# Fitting a minibinder to a YdhG-like protein

A tyrosine flanked by two glycines sits in a loop of our target, a YdhG-like domain-containing protein from Microbacterium. The site around it mixes methionines and aromatic rings with lysines and arginines.

Target sequence: MGTIDDYLTDLDAADRAVIDRVYAIATEEVPDAEQGKGYGMPALVLAGKPLLSVMRAKKHIGVYPFSPEAVAAVAGLLDGHPDISVDKGTIRFQPEHPLPEDAVRALVRARVAQIDAA

The starting design, a 92-residue minibinder: DEEVEKLGGEEALMVLKTAMNILKDLFENFDEEDLLKYATANKRFLIRFLRANGLSDLANRLAAAPKPDRELMQAVIEEAKRRVRERERRAQ

This is the structural model for those sequences.
Amino acid sequence: MGTIDDYLTDLDAADRAVIDRVYAIATEEVPDAEQGKGYGMPALVLAGKPLLSVMRAKKHIGVYPFSPEAVAAVAGLLDGHPDISVDKGTIRFQPEHPLPEDAVRALVRARVAQIDAA
Amino acid sequence: DEEVEKLGGEEALMVLKTAMNILKDLFENFDEEDLLKYATANKRFLIRFLRANGLSDLANRLAAAPKPDRELMQAVIEEAKRRVRERERRAQ
């Protein structure tokens, strides 16, 4: 029924597991978030604003908190981790080297703070 | 989008910049099938992206098509990818 649940159904098992893990951590951090869409992508939504989308791209898993500021806020937590890259508005990782749990929590908290300040 | 228009100028610009970053990543990193799905869902933001990157002719063609067909969307995707690669070469 949810947009994320539908998206996960179409993924192969390895991608599904790592993406579901990120959403599970985010949902623990933000229990009020609901499944919806952000810019057409399946995403967690909080207070009518997109919170987080996690999707399989051609060569990586893409993480989209809909906020270049939120990405910048956690970039230091990702230094030294293999196969993790950061761009404006996007974090990229490989299933073999998942994002650290504390980085996911910090990312989501940074975006929540931005949504609350708006 | 109506919600974007209701926001103040600073917030509307932030929303547009966020949409442009997402669409750029979609064009660079997703296959054609996913691009067609998400780009079509974001027609208004795609038009703004094209105009912001000097592709006003394509933006106008997309704006004039109530249901953009596969061929138009593929042309949009290919030209946007080319423009991104040119920017990357100039930026090193």
């Amino acid at each position: 029924m949810g947009t994320i649940d539908d998206y996960l159904t179409d993924l192969d098992a390895a991608d599904r597991a790592v993406i579901d893990r990120v959403y599970a951590i985010a949902t623990e951090e933000v229990p009020d978030a609901e499944q919806g869409k952000g810019y057409g992508m399946p995403a967690l939504v909080l207070a009518g604003k997109p919170l987080l989308s996690v999707m399989r791209a051609k060569k990586h898993i893409g993480v989209y908190p809909f906020s270049p500021e939120a990405v910048a806020a956690v970039a230091g937590l990702l230094d030294g981790h293999p196969d993790i890259s950061v761009d404006k508005g996007t974090i990229r990782f490989q299933p073999e080297h998942p994002l650290p749990e504390d980085a996911v929590r910090a990312l989501v908290r940074a975006r929540v703070a931005q949504i609350d300040a708006a | 989008d109506e919600e974007v228009e209701k926001l103040g100028g600073e917030e509307a610009l932030m929303v547009l910049k966020t949409a442009m970053n997402i669409l750029k990543d979609l064009f660079e990193n997703f296959d054609e099938e996913d691009l067609l799905k998400y780009a079509t869902a974001n027609k208004r933001f795609l038009i703004r992206f094209l105009r912001a990157n000097g592709l006003s002719d394509l933006a106008n063609r997309l704006a004039a098509a109530p249901k953009p067909d596969r061929e138009l969307m593929q042309a949009v995707i290919e030209e946007a990818k080319r423009r991104v690669r040119e920017r990357e070469r100039r930026a090193q």

All structures and outcomes here are computed, and none comes from a laboratory measurement.

That tyrosine is target Y39. At the start, it meets V15, T18, A19 and I22 from the binder's first helix, and N42 and F45 from the second. Each step makes one mutation in the best design so far, called the reference, and is compared with it.

## 1. I22->Q

What happens when I22->Q puts a polar amide into the binder's first helix?

Prediction: The mutation is expected to reduce affinity, so I22 stays. The isoleucine rests against target Y39, M41 and F66, whereas the glutamine variant cannot be placed reliably on the target. This hydrophobic patch probably offers an amide too little in return for the water it must shed.

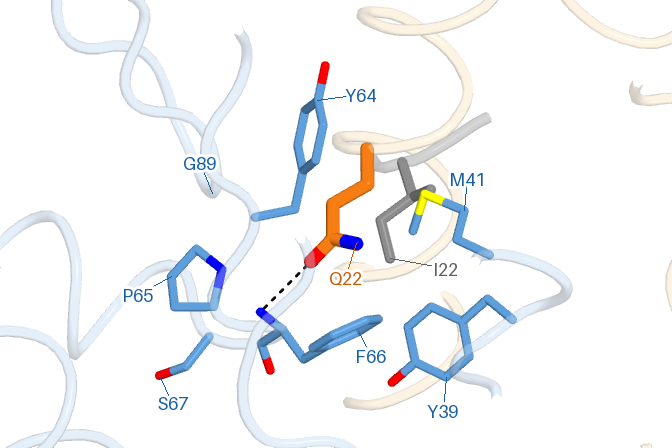
I22->Q, with the old side chain in gray, the new one in orange and target residues, including Y39, M41 and F66, in blue. The close-ups each come from a single predicted structure, whose polar contacts are dashed; only those that persist from model to model count as bonds in the text.

## 2. N29->L

How does the binder respond to N29->L at the end of that helix?

Prediction: Leucine is expected to hurt and is dropped. Binder N29 makes a backbone-to-backbone hydrogen bond with target K58 and leans on target H60. The variant has no dependable bound structure. Leucine has the same backbone groups, so asparagine may matter by supporting the local shape or by suiting the polar surroundings.

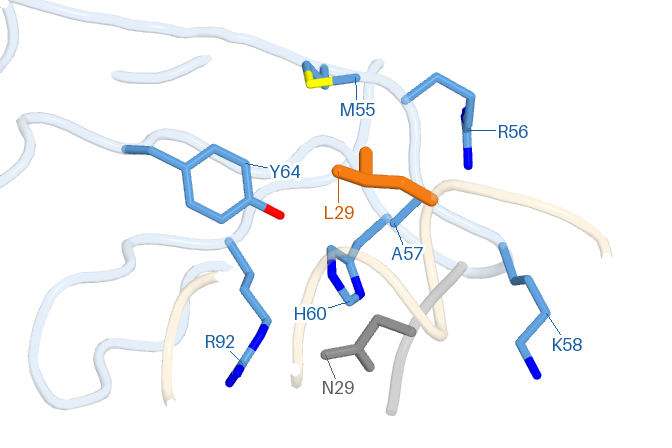
N29->L overlaid on the earlier design's pose, near target A57, K58 and H60.

## 3. D25->E

Does lengthening an acid in the first helix, D25->E, make a difference?

Prediction: It is expected to enhance affinity, and this design becomes the reference. Binder D25 packs against and hydrogen-bonds to target Y64, and forms a salt bridge with target R92. E25 keeps all this and adds a hydrogen bond to target H60, plausibly thanks to its longer reach. Elsewhere, binder E3 now meets target P50, and binder N42 hydrogen-bonds to the backbone of target G40.

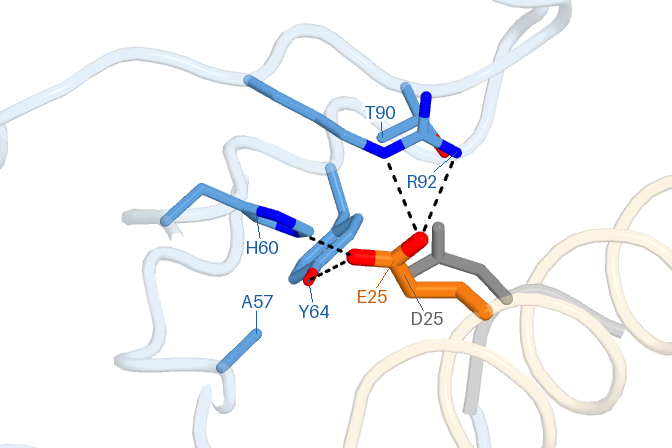
D25->E beside target H60, Y64 and R92.

## 4. N60->D

What does a negative charge in the binder's third helix, N60->D, do?

Prediction: Affinity is expected to stay about level, and the reference stands. Neither residue has a lasting contact with the target. The contact between binder E3 and target P50 disappears without apparent cost.

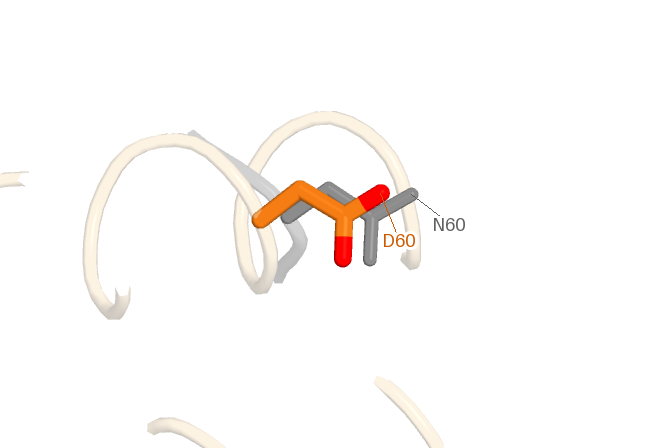
N60->D, with no target residue close enough to draw.

## 5. E3->D

What follows from E3->D, which shortens an acid in the binder's opening loop?

Prediction: No real change in affinity is expected, so E3 remains. Glutamate lies against target P50, while aspartate finds no regular partner, which suggests that this contact is worth little.

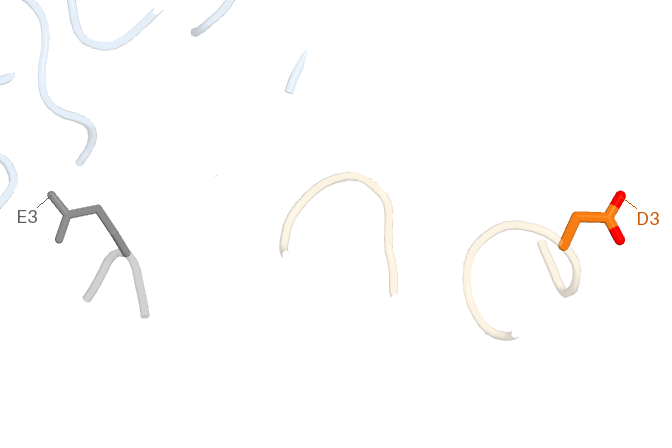
E3->D, with the old binder overlaid on the new pose and no target residue in range.

## 6. E3->A

And if E3->A removes that acid altogether?

Prediction: Alanine is expected to help, and it enters the reference. Like aspartate, it gives up target P50 and gains no steady partner, so the contacts do not explain the result. Since the two acids fare alike, losing the charge may be what counts.

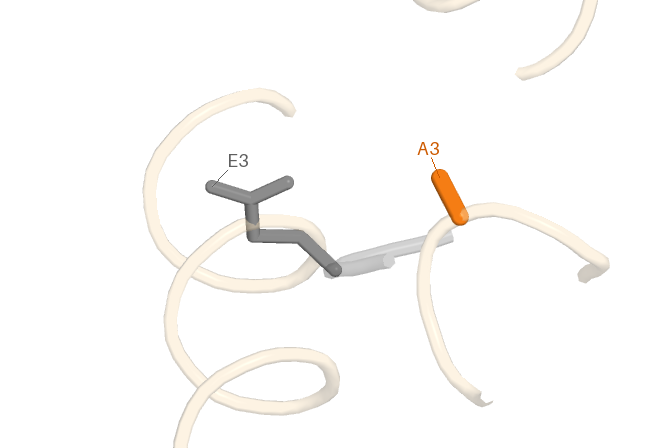
E3->A, with the old binder laid onto the new pose and no target residue near enough to show.

## 7. N42->L

How does N42->L, trading an amide for a hydrocarbon in the second helix, fare?

Prediction: This mutation is expected to enhance affinity greatly and is carried forward. Although binder N42 reached the target's tyrosine loop in earlier designs, it has no stable contact in the reference entering this step. L42 packs against target Y39, and a nonpolar side chain probably covers that ring better than an amide can. Binder A41 also gains contact with target G40, while binder F30 loses target R56.

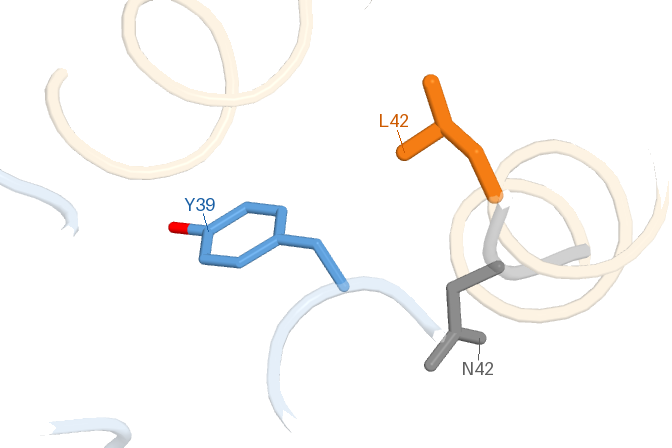
N42->L next to target Y39, with the old binder overlaid on the new pose.

## 8. Y38->Q

What is the effect of taking a ring out of the second helix with Y38->Q?

Prediction: The swap is expected to be roughly neutral, and Y38 is retained. The binder's tyrosine touches target P42 and M55, while glutamine keeps only M55. The P42 contact appears dispensable.

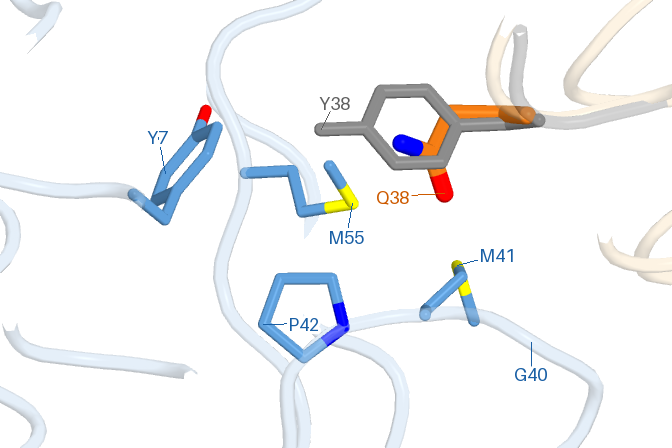
Y38->Q among target Y7, P42 and M55.

## 9. E2->S

Does a small hydroxyl side chain in the opening loop, E2->S, shift the balance?

Prediction: Expected affinity hardly moves, leaving the reference as it is. Binder E2 lies along target K37 and G38 and hydrogen-bonds to the backbone of target Y39 and G40. Serine instead hydrogen-bonds to the backbone of target K37 and touches target V45. Binder A3 adds a backbone hydrogen bond with target G48, and binder Y38 reaches target Y7. The two arrangements seem to be of similar value.

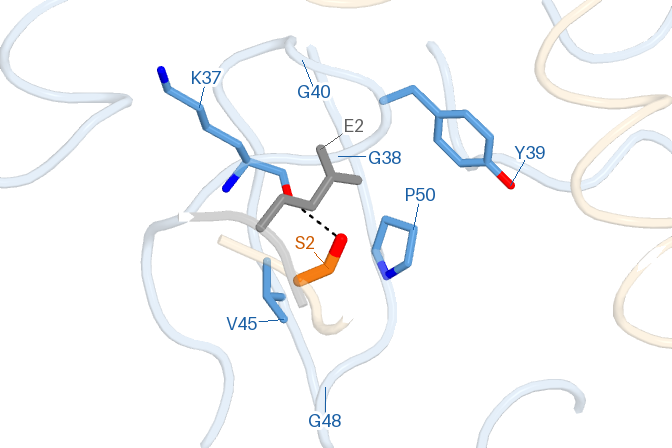
E2->S with target K37, G38, Y39, G40 and V45.

## 10. D31->E

What comes of D31->E, a longer acid in the loop after the first helix?

Prediction: It is expected neither to help nor to hurt, so D31 stays. Aspartate only grazes target K58, and glutamate packs against it. No salt bridge appears, a reminder that neighbouring opposite charges need not pair.

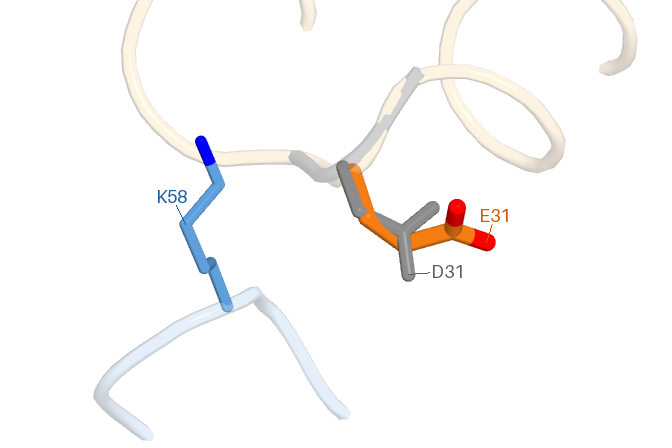
D31->E beside target K58.

## 11. N60->D

How does N60->D behave now that the reference carries A3 and L42?

Prediction: Once again, affinity is expected to hold steady, and the mutation is left out. Neither the amide nor the acid engages the target consistently.

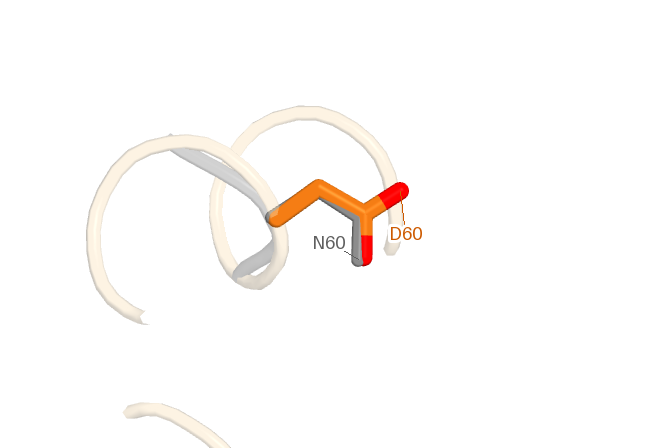
N60->D in the updated reference, with no target residue within drawing distance.

## 12. E11->Q

What if E11->Q neutralizes a charge early in the first helix?

Prediction: Little effect on affinity is expected, and E11 is kept. Its salt bridge to target K49 gives way to a faint contact between glutamine and target A118. Binder Y38 gains target Y7, while binder M14 loses target Q114. These shifts may cancel, or the salt bridge may contribute little.

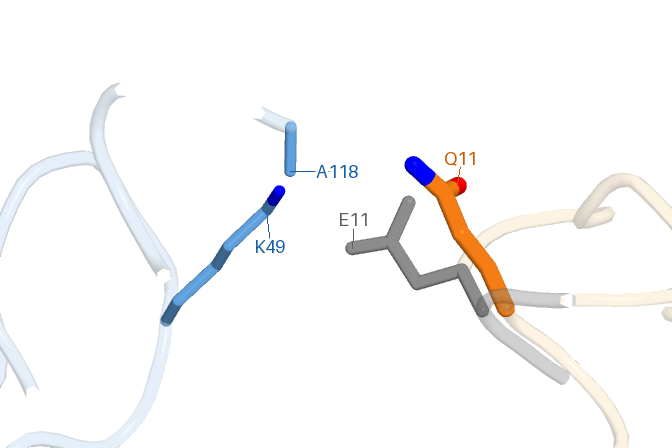
E11->Q with target K49 and A118.

## 13. A19->I

How does added bulk in the first helix, A19->I, play out?

Prediction: Isoleucine is expected to leave affinity much the same and is not adopted. Both residues contact target Y39, but with isoleucine present, binder L42 loses that ring. The larger side chain may simply replace one piece of packing with another.

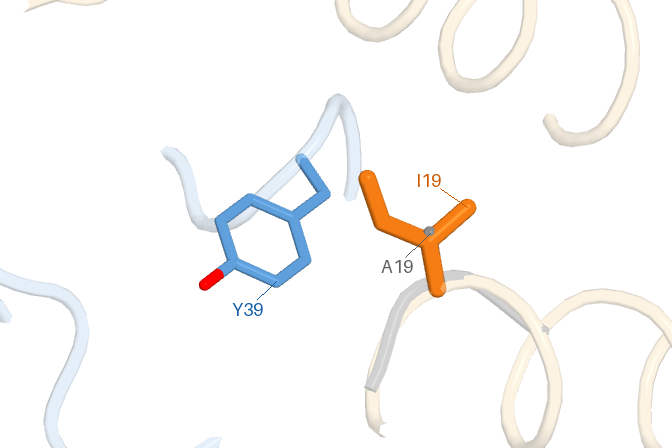
A19->I next to target Y39.

## 14. N29->P

What does proline do at the end of the first helix, in N29->P?

Prediction: It is expected to reduce affinity sharply, so N29 remains. Asparagine's backbone bond to target K58 and its contact with target H60 cannot be followed in the variant, whose placement is uncertain. As with leucine, the local shape may suffer. Proline also restricts the backbone and lacks an amide hydrogen, which could explain the larger penalty.

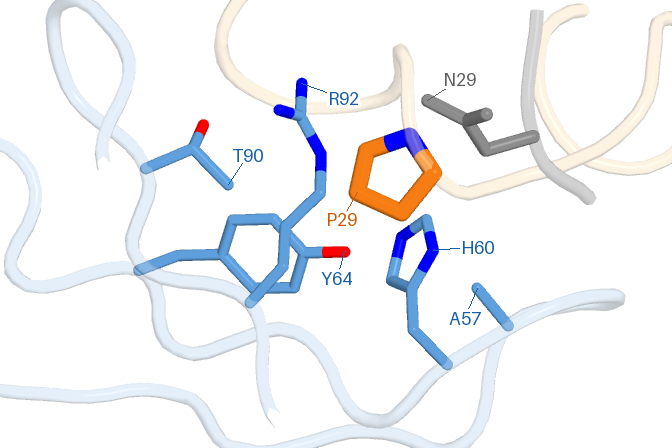
N29->P near target A57, H60 and Y64.

## 15. A41->I

What happens when A41->I enlarges the binder residue next to L42?

Prediction: The mutation is expected to hurt, and the reference keeps alanine. Both residues sit against target G40, so the contacts alone give no explanation. Glycine lets a helix approach closely, and a branched side chain may crowd that approach.

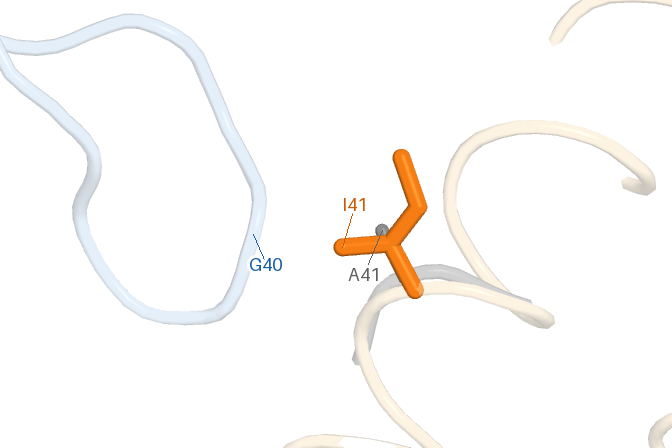
A41->I beside target G40.

## 16. D31->S

Does it matter if D31->S removes the charge from this binder loop position?

Prediction: Affinity is expected to be essentially unchanged, and D31 stays. Serine, like aspartate, just brushes target K58. Together with the glutamate result, this suggests a tolerant position.

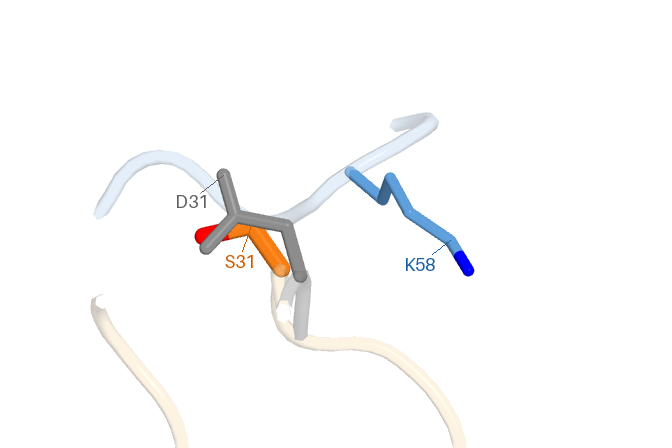
D31->S near target K58.

## The resulting design

The best design is the reference made in step 7, carrying E3->A/D25->E/N42->L. Its predicted affinity is far better than the starting design's, and its interface is modelled with confidence.

Final sequence: DEAVEKLGGEEALMVLKTAMNILKELFENFDEEDLLKYATALKRFLIRFLRANGLSDLANRLAAAPKPDRELMQAVIEEAKRRVRERERRAQ

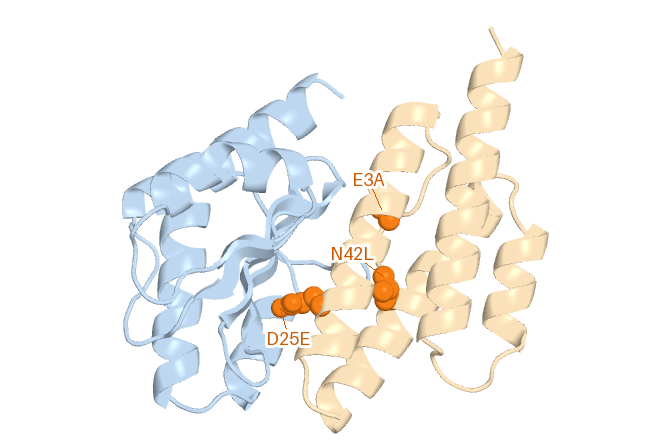
The final complex, with the target in pale blue, the binder in pale orange and the side chains from E3->A/D25->E/N42->L as orange spheres.

## What this target wants from a binder

The predictions favor largely nonpolar packing around target Y39, supplied by binder V15, T18, A19, I22, L42 and F45. Leucine suits position 42 much better than asparagine. Isoleucine at 22, which also meets target M41 and F66, is preferred to polar glutamine. Opposite target G40, binder position 41 does better with small alanine than with isoleucine.

On the polar side of the site, they favor glutamate at binder position 25, long enough to reach target H60, Y64 and R92. They also favor keeping asparagine at 29, beside the backbone of target K58, and avoiding leucine and especially proline there.

Alanine is preferred to either acid at binder position 3, despite making no steady contact. The mutations tried at binder positions 2, 11, 19, 31, 38 and 60 leave predicted affinity about where it was.